Antibody substitutions against a NETI motif-containing protein

The target is a NETI motif-containing protein from Bacillales, possibly a single domain of it: MRKRKEKQSDQPLKKKFIVGDHETLTQCLERMKREGYTPVRRTEKPIFRETSKGPACIGSQCILEGRRMP

The starting binder is an antibody Fv with heavy and light variable domains: VH: EVQLQQSGPELVKPGASVKISCKASGYTFTSHLINWVKQSPEKSLEWIGEMLPSLEYVTYNQNFKAKATLTVDQSSSTAYMQLKSLTSEDSAVYYCAREGYDDDSDKFEGFDVWGTGTTVTVSS VL: DIQMTQSPASLSASVGATVTITCRTSENIENQLAWYQQRQGKSPQLLVYAASNLADGVPSRFSGSGSGTQYSLKINSLQSEDVARYYCQHGVSSTPTFGGGTQLEIK

Structure prediction before any mutation:
Amino acid sequence: MRKRKEKQSDQPLKKKFIVGDHETLTQCLERMKREGYTPVRRTEKPIFRETSKGPACIGSQCILEGRRMP
Amino acid sequence: EVQLQQSGPELVKPGASVKISCKASGYTFTSHLINWVKQSPEKSLEWIGEMLPSLEYVTYNQNFKAKATLTVDQSSSTAYMQLKSLTSEDSAVYYCAREGYDDDSDKFEGFDVWGTGTTVTVSS
Amino acid sequence: DIQMTQSPASLSASVGATVTITCRTSENIENQLAWYQQRQGKSPQLLVYAASNLADGVPSRFSGSGSGTQYSLKINSLQSEDVARYYCQHGVSSTPTFGGGTQLEIK
């Protein structure tokens, strides 16, 4: 029997991946898969800028959470 | 109150297809994974696959890739599973189940809410 | 795939007894284990997650323990409503699997 777990000893069980300014959602999913993660949650966090009328939403940041694959 | 209401029992002939619905209420449908589980008449439980509704991203158990198709309708907060090419071995109770989530934990949260179950009987 | 061996397959005990159901895994699952109760004719219900965390609304007479490849569900002060089938499940891989189940009866 060959070793079965030698490649994963220090990876966290869950990891957040921020969808970068220069990548699509699909590209981020592919990056997650290459790092050994499958997506389990999508979060959109609003980005605010302070204005004279208080905080105003200027966009959002997409965060994917991945679960470690074996 | 969080609930997963499944469609009613199905009596079908071999070779047919069936589509089971799982309507979610009481929470934000896109915030949790929906899992599907087969319970055989012998009471064994088999995981079929998971669906992340916010991405419509599906992961299948290899053993069910040719049998099951998982979809969602986000606007109605409803998950679906289609089973095709039915045989007597597909006769079972099928459950949808919500996977728990805690942002402060990297632990497996389990399936914290289960659907009402859908009995599929494949007659000869 | 991770093999899940649940024991015993069935057991019978008196009201007020303490019973233990075990789940052994072929690999270390890092405490990523859940326990479920399924009463006759009902859907399963989550009892324990992450090996030892009691789900909301579950009586404190239930507890989970274990680590690595061996896990247990303990029921103290067994009640008649605890007649059910119990399952363990791991959550460390992309193909979560269940134990074979344990049927609990009152004698």
């Amino acid at each position: 029997m060959r070793k079965r777990k030698e490649k994963q000893s220090d990876q966290p069980l869950k990891k957040k991946f921020i969808v970068g300014d220069h990548e699509t959602l699909t590209q981020c999913l592919e990056r997650m898969k290459r790092e050994g993660y499958t997506p389990v949650r999508r979060t959109e966090k609003p980005i605010f800028r302070e204005t004279s009328k208080g905080p105003a939403c200027i966009g959002s940041q997409c965060i994917l959470e991945g679960r470690r694959m074996p | 109150e969080v609930q997963l209401q499944q469609s009613g029992p199905e009596l079908v002939k071999p070779g047919a297809s069936v589509k089971i619905s799982c309507k979610a209420s009481g929470y934000t449908f896109t915030s949790h994974l929906i899992n599907w589980v087969k319970q055989s008449p012998e009471k064994s439980l088999e995981w079929i696959g998971e669906m992340l509704p916010s991405l419509e991203y599906v992961t299948y158990n290899q053993n069910f890739k040719a049998k099951a198709t998982l979809t969602v309708d986000q606007s109605s907060s409803t998950a679906y599973m289609q089973l095709k090419s039915l045989t007597s071995e597909d006769s079972a109770v099928y459950y949808c189940a919500r996977e728990g989530y805690d942002d402060d934990s990297d632990k497996f949260e389990g399936f914290d809410v289960w659907g009402t179950g859908t009995t599929v009987t494949v007659s000869s | 795939d991770i093999q899940m061996t649940q024991s015993p397959a069935s057991l019978s005990a008196s009201v007020g007894a303490t019973v233990t159901i075990t789940c052994r895994t072929s690999e270390n699952i890092e405490n990523q284990l859940a326990w479920y109760q399924q009463r006759q004719g009902k859907s399963p219900q989550l009892l324990v997650y992450a090996a030892s965390n009691l789900a909301d609304g579950v009586p404190s007479r239930f507890s989970g323990s274990g680590s690595g490849t061996q896990y247990s569900l303990k029921i103290n002060s067994l009640q008649s409503e605890d007649v059910a089938r119990y399952y363990c499940q791991h959550g460390v891989s992309s193909t979560p699997t269940f134990g074979g189940g344990t049927q609990l009866e009152i004698k």

Residues are numbered sequentially along each chain, not by an antibody convention. Binder residues are marked heavy or light, and all others belong to the target. The structures and outcomes described here are all computed, and none has been measured.

The site is largely a set of strands bearing Lys14, Lys16, Arg41, Arg42, Arg67 and Arg68, so it is strongly basic. It also has a hydrophobic patch, where Pro39 and Val40 adjoin the helical Leu25 and Leu29. In the starting model, heavy CDR2 covers this patch, heavy Glu50 and Glu99 pair with Arg67, and heavy Asp103 pairs with Lys16. The light chain reaches Leu13, Arg68 and Pro70. Each step is made on the best design so far, the baseline, and compared with it.

Step 1. The substitutions are heavy tyrosine 101 to aspartate, light glutamate 27 to glutamine and light glycine 91 to proline. Heavy Tyr101 packs on Arg41 and hydrogen bonds to Glu65, light Glu27 has no steady contact, and light Gly91 grazes Arg67. The variant is about level by the score, so the baseline stands. Heavy Asp101 gives up the bond to Glu65 but forms a salt bridge with Arg41, plausibly an even trade. The light-chain contacts are unchanged.

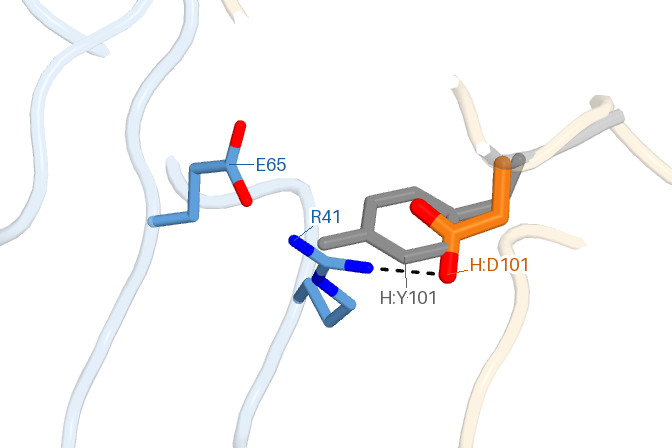
Heavy tyrosine 101 to aspartate beside Arg41 and Glu65, with the old side chain in gray, the new one in orange and target residues in blue. Only one of the repeated predictions is pictured each time, with dashes for its possible hydrogen bonds; only those that persist from model to model count as bonds in the text.

Step 2. Heavy glutamate 99 goes to glutamine, light glutamate 27 to tyrosine and light glutamate 30 to phenylalanine. Heavy Glu99 is salt-bridged to Arg67 and light Glu30 to Arg68, while light Glu27 has no stable partner. By the score the result is far inferior, and it is dropped. The model cannot place this antibody with confidence. Removing acids that pair with arginines is the likely cost, though their shares cannot be separated.

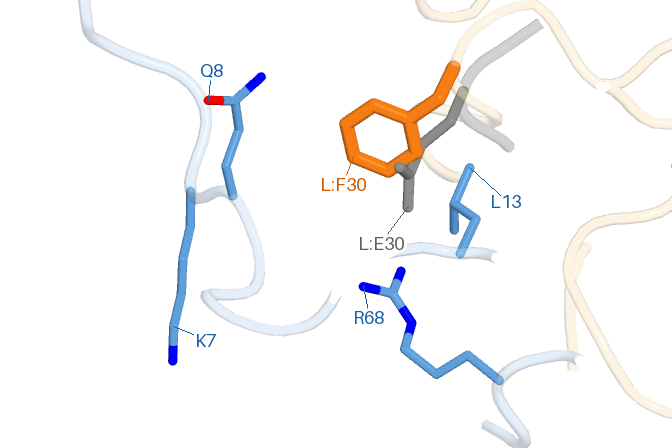
Light glutamate 30 to phenylalanine, with Lys7, Gln8, Leu13 and Arg68.

Step 3. This step changes heavy tyrosine 57 to histidine and light glutamine 32 to glutamate. Heavy Tyr57 lies against Leu29 and Pro39, and light Gln32 against Leu13. The pair proves inferior by the score and is set aside. No reliable pose emerges, but a smaller, more polar ring and a new charge may both be poor partners for nonpolar side chains.

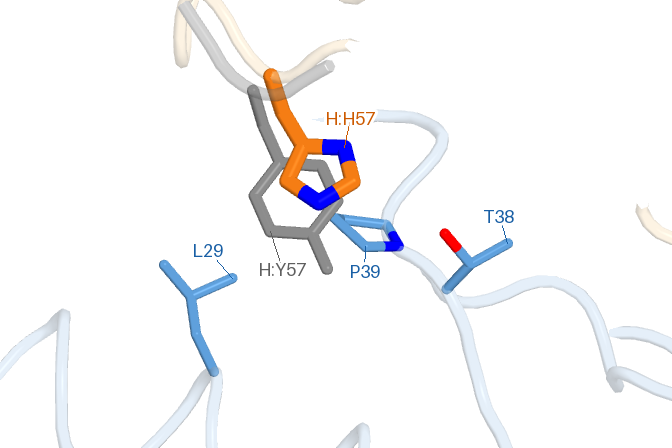
Heavy tyrosine 57 to histidine, with Leu29, Thr38 and Pro39.

Step 4. Heavy leucine 33 to serine is combined with light isoleucine 29 to valine and light glutamine 32 to asparagine. Heavy Leu33 rests on Val40 and light Gln32 on Leu13, whereas light Ile29 makes no lasting contact. The baseline stays, since the variant is inferior by the score. Its placement is uncertain. Each side chain is shortened, which could loosen the packing on Val40 and Leu13.

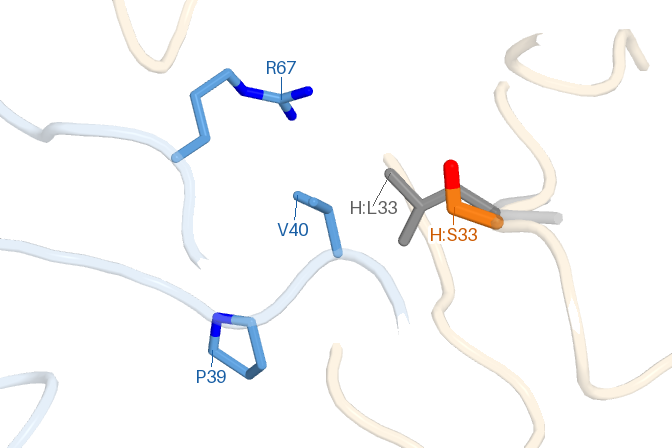
Heavy leucine 33 to serine, with Pro39, Val40 and Arg67.

Step 5. Here the substitutions are heavy leucine 52 to isoleucine and heavy leucine 55 to threonine. Heavy Leu52 packs on Pro39, Val40 and Arg41, and heavy Leu55 on Leu25, Pro39 and Arg42. Modest as they look, together they are far inferior by the score and are discarded. There is no dependable pose to inspect. Both replacements branch at the beta carbon, and threonine is shorter and more polar, so the patch may need leucine's shape as well as its hydrophobicity.

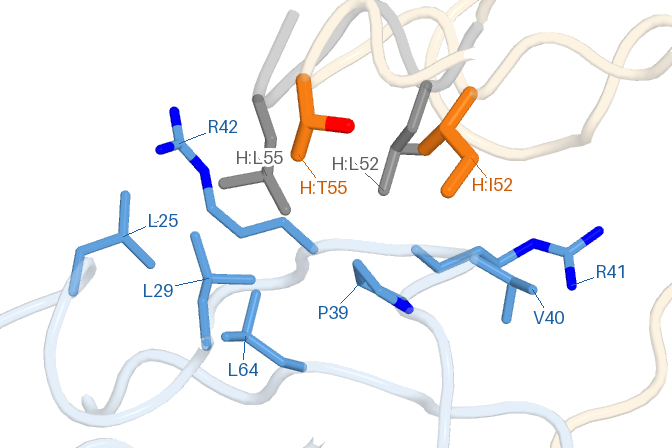
Heavy leucine 52 to isoleucine and leucine 55 to threonine, with Leu25, Leu29, Pro39, Val40, Arg41, Arg42 and Leu64.

Step 6. Heavy leucine 33 goes to glutamine, heavy lysine 107 to leucine and light serine 93 to isoleucine. The original residues respectively pack on Val40, make a backbone hydrogen bond with Lys14 and sit against Pro70. This variant is inferior by the score and goes no further. Both heavy-chain contacts survive. Light Ile93 only brushes Leu13, Arg68, Met69 and Pro70, while light Val92 now packs on Arg67 and light Ser94 on Pro70. A polar amide on Val40 or a shifted light CDR3 could be responsible, but the contacts do not settle it.

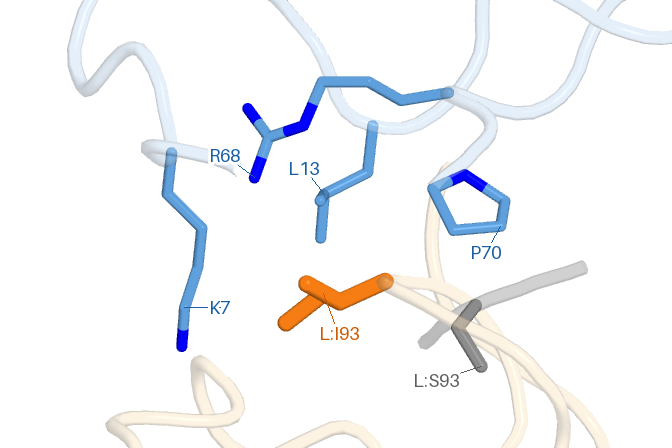
Light serine 93 to isoleucine, with Lys7, Leu13, Arg68 and Pro70.

Step 7. The substitutions are heavy leucine 52 to tryptophan, heavy leucine 55 to glutamate and light serine 94 to aspartate. The leucines cover the patch around Pro39, and light Ser94 just reaches Pro70. By the score this falls far below the baseline, which is retained. The model finds no convincing arrangement. Tryptophan may crowd the patch, and glutamate would put a charge beside Leu25, a cost that the nearby Arg42 may not repay.

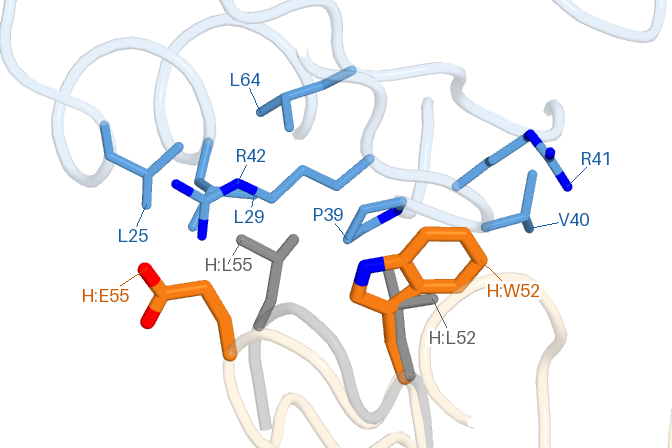
Heavy leucine 52 to tryptophan and leucine 55 to glutamate, overlaid on the earlier design's pose, with Leu25, Leu29, Pro39, Val40, Arg41, Arg42 and Leu64.

Step 8. Heavy serine 31 to aspartate comes with heavy tyrosine 101 to aspartate and light glutamate 30 to leucine. Heavy Ser31 has a backbone hydrogen bond with Arg41, heavy Tyr101 touches Arg41 and Glu65, and light Glu30 pairs with Arg68. The combination is inferior by the score and is not kept. Its pose is unresolved. Since heavy Asp101 was tolerated in step 1, suspicion falls on the lost Arg68 salt bridge, or on two aspartates competing for Arg41.

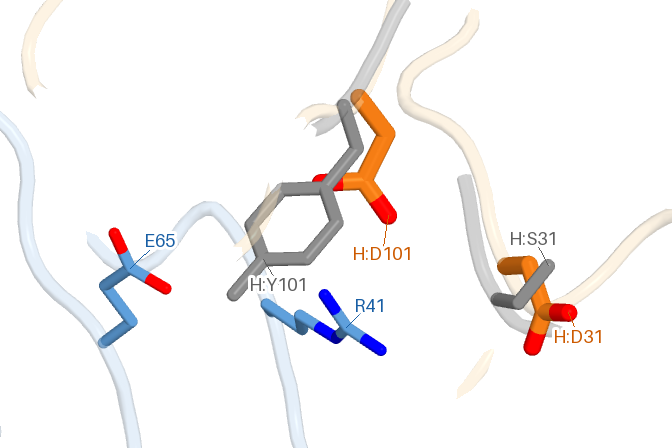
Heavy tyrosine 101 to aspartate and serine 31 to aspartate, with Arg41 and Glu65.

Step 9. In the heavy chain, leucine 52 goes to methionine, tyrosine 57 to proline and lysine 107 to valine. The first packs along Pro39 to Arg41, the second on Leu29 and Pro39, and the third bonds to Lys14 through the backbone. The outcome is far inferior by the score, leaving the baseline in place. No trustworthy pose is obtained. Proline removes a ring and restricts the backbone, which, with a more flexible side chain at heavy 52, may unsettle heavy CDR2.

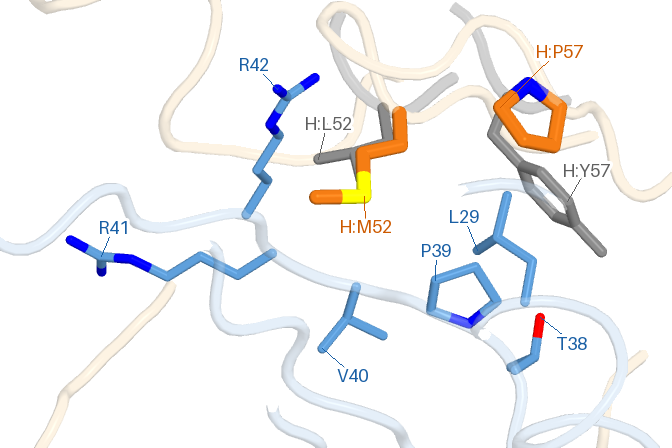
Heavy leucine 52 to methionine and tyrosine 57 to proline, with Leu29, Thr38, Pro39, Val40, Arg41 and Arg42.

Step 10. Light threonine 95 goes to proline and light proline 96 to phenylalanine. Neither original residue contacts the target steadily. The variant is superior by the score and becomes the baseline. Light Phe96 packs on Arg67, light Pro95 stays clear of the target, and heavy Tyr101 loses its hydrogen bond to Glu65. An aromatic face suits arginine's flat, charged end and probably complements the acids already holding it, although moving the proline may also help shape the loop.

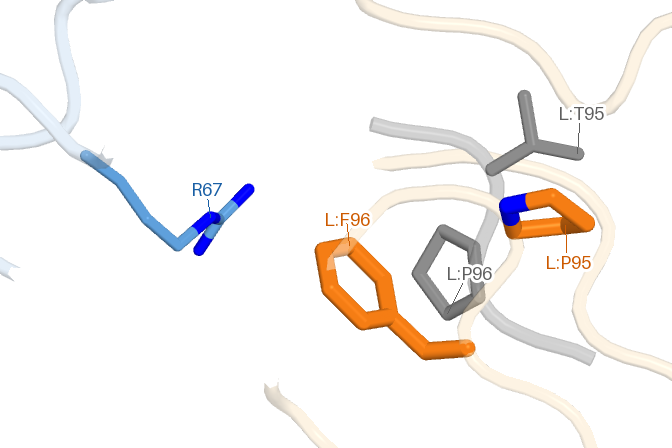
Light proline 96 to phenylalanine and threonine 95 to proline, with Arg67.

Step 11. The substitutions are heavy serine 31 to aspartate, heavy glutamate 109 to glutamine and light valine 92 to leucine. Heavy Ser31 has its backbone bond with Arg41, heavy Glu109 has no steady contact, and light Val92 skims Leu13 and Arg68. Superior by the score, this design is carried forward with all three. Heavy Asp31 keeps the backbone bond and adds packing and a salt bridge with Arg41, while the other two gain no contacts. Elsewhere, heavy Tyr101 regains Glu65 and heavy Ser54 makes a backbone bond with Arg42, but heavy Lys107 loses its bond with Lys14. The salt bridge is the likeliest benefit. Unlike in step 8, heavy Asp31 here has heavy Tyr101 and light Glu30 still in place.

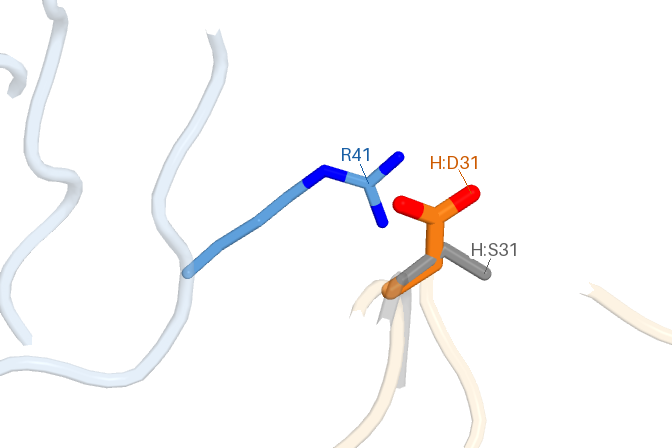
Heavy serine 31 to aspartate, with Arg41.

Step 12. Heavy tyrosine 57 to proline is joined by light leucine 92 to glutamate and light serine 93 to proline. In this baseline heavy Tyr57 packs on Pro39, light Leu92 grazes Leu13 and Arg68, and light Ser93 meets Pro70. The result is inferior by the score and is abandoned. Light Glu92 finds a salt bridge with Lys7, light Pro93 packs on Arg67, and heavy Pro57 lies on Leu29. However, heavy Leu52 loses Pro39, and heavy Ser54 and Leu55 no longer pack on Arg42. This slippage of heavy CDR2 seems to outweigh the new contacts.

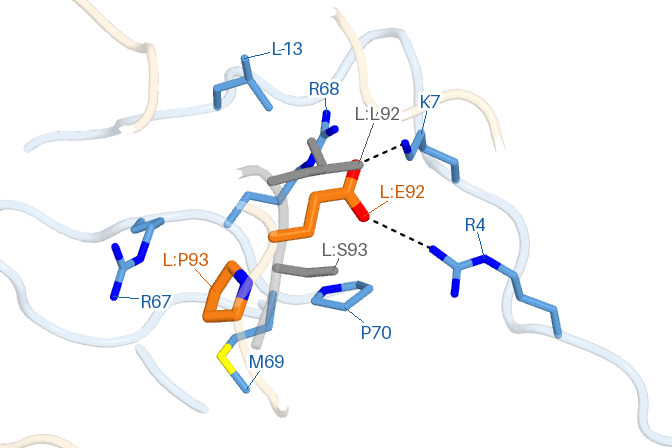
Light leucine 92 to glutamate and serine 93 to proline, with Arg4, Lys7, Leu13, Arg67, Arg68, Met69 and Pro70.

Step 13. Heavy leucine 33 goes to lysine, heavy serine 105 to tyrosine and light phenylalanine 96 to leucine. Heavy Leu33 packs on Val40, heavy Ser105 lightly touches Lys14, and light Phe96 lies on Arg67. By the score the variant is far inferior, and the baseline holds. Heavy Lys33 still meets Val40 and bonds to the Pro39 backbone, and heavy Tyr105 makes a backbone bond with Lys14. But light Leu96 loses Arg67, as does heavy Glu50, and heavy Asp103 switches from Lys16 to Arg41. Adding a positive charge near Arg67 while removing its aromatic partner probably disrupts that cluster.

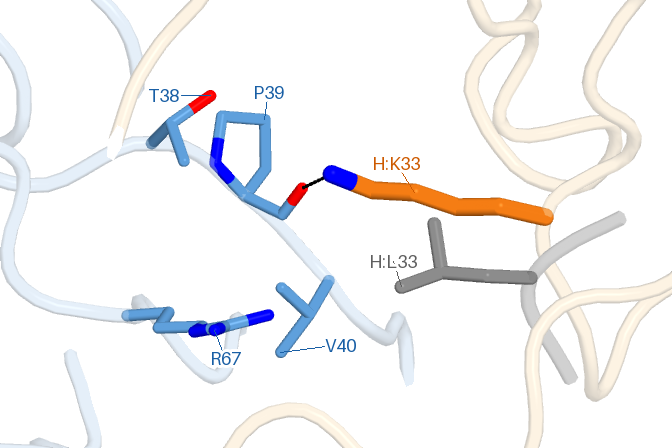
Heavy leucine 33 to lysine, with Thr38, Pro39, Val40 and Arg67.

Step 14. In the heavy chain, histidine 32 goes to asparagine, tyrosine 57 to phenylalanine and lysine 107 to asparagine. Heavy His32 has no regular contact, heavy Tyr57 packs on Pro39, and heavy Lys107 now only grazes Lys14. The set is superior by the score and is adopted as the baseline. Heavy Phe57 stays on Pro39, so the hydroxyl appears dispensable. Heavy Asn32 brushes Arg41 and heavy Asn107 brushes Leu13, on which heavy Asp106 stops packing. These small shifts do not explain the gain, though shedding a lysine near a basic surface may help.

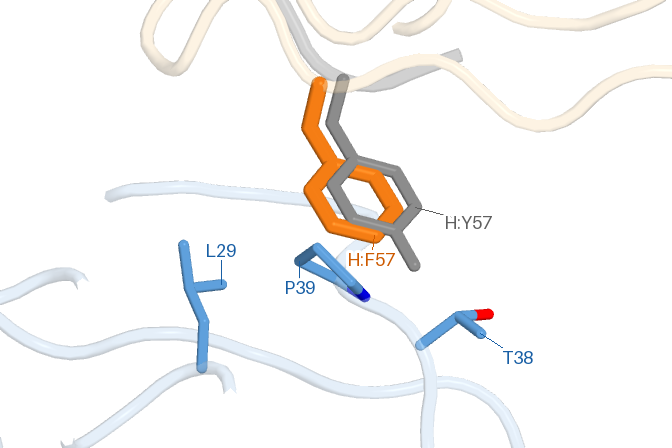
Heavy tyrosine 57 to phenylalanine, with Leu29, Thr38 and Pro39.

Step 15. The substitutions are heavy leucine 33 to tyrosine, heavy leucine 55 to glycine and light serine 93 to asparagine. Heavy Leu33 sits on Val40, heavy Leu55 on Leu25, Pro39, Arg42 and Leu64, and light Ser93 on Pro70. The variant comes out far inferior by the score and is not retained. The model cannot settle on a pose. Glycine would leave the patch partly uncovered, and tyrosine may be too bulky beside Val40.

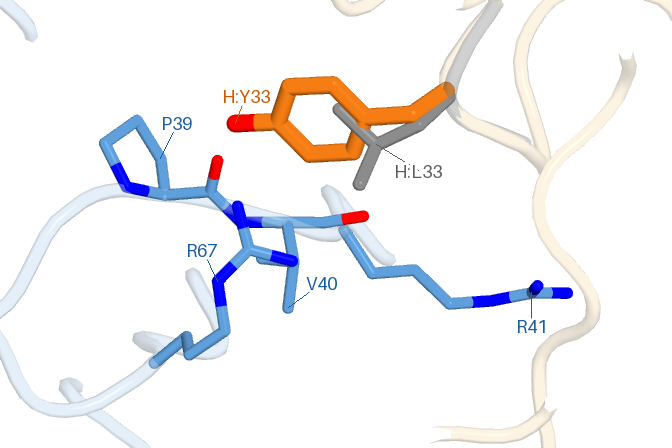
Heavy leucine 33 to tyrosine, overlaid on the earlier design's pose, with Pro39, Val40, Arg41 and Arg67.

The best design is that of step 14, which also carries the substitutions of steps 10 and 11. It is far superior to the start by the score, and its interface is predicted with confidence.

Its sequences are: VH: EVQLQQSGPELVKPGASVKISCKASGYTFTDNLINWVKQSPEKSLEWIGEMLPSLEFVTYNQNFKAKATLTVDQSSSTAYMQLKSLTSEDSAVYYCAREGYDDDSDNFQGFDVWGTGTTVTVSS VL: DIQMTQSPASLSASVGATVTITCRTSENIENQLAWYQQRQGKSPQLLVYAASNLADGVPSRFSGSGSGTQYSLKINSLQSEDVARYYCQHGLSSPFTFGGGTQLEIK

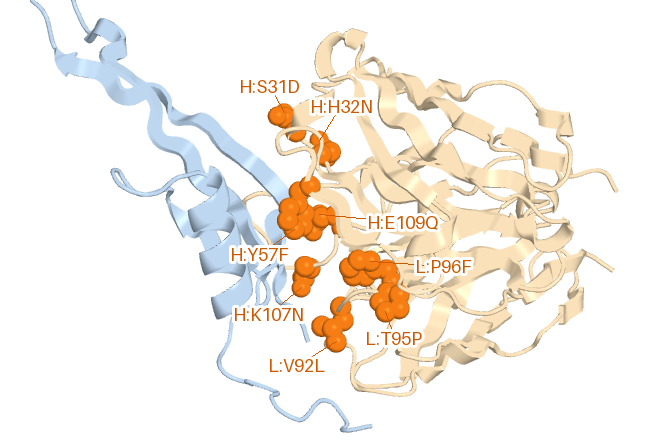
The whole final complex, with the target in pale blue, the binder in pale orange and side chains that differ from the start as orange spheres.

The predictions favor a closely fitted hydrophobic center surrounded by partners for the target's basic residues. The center uses leucines at heavy 33, 52 and 55 and a nonpolar aromatic ring at heavy 57, covering Val40, Pro39, Leu25 and Leu64. Around it, the models favor acids at heavy 31 for Arg41, heavy 50 and 99 for Arg67, heavy 103 for Lys16 and light 30 for Arg68, with phenylalanine at light 96 against Arg67. Light Gln32 and Ser93 hold the edge at Leu13 and Pro70. Because substitutions came in groups, each preference is an inference. On that footing, the predictions argue against changing the size or polarity of the central leucines, putting proline at heavy 57, removing paired acids or adding positive charge near Arg67. A new salt bridge looks worthwhile only when the hydrophobic packing survives.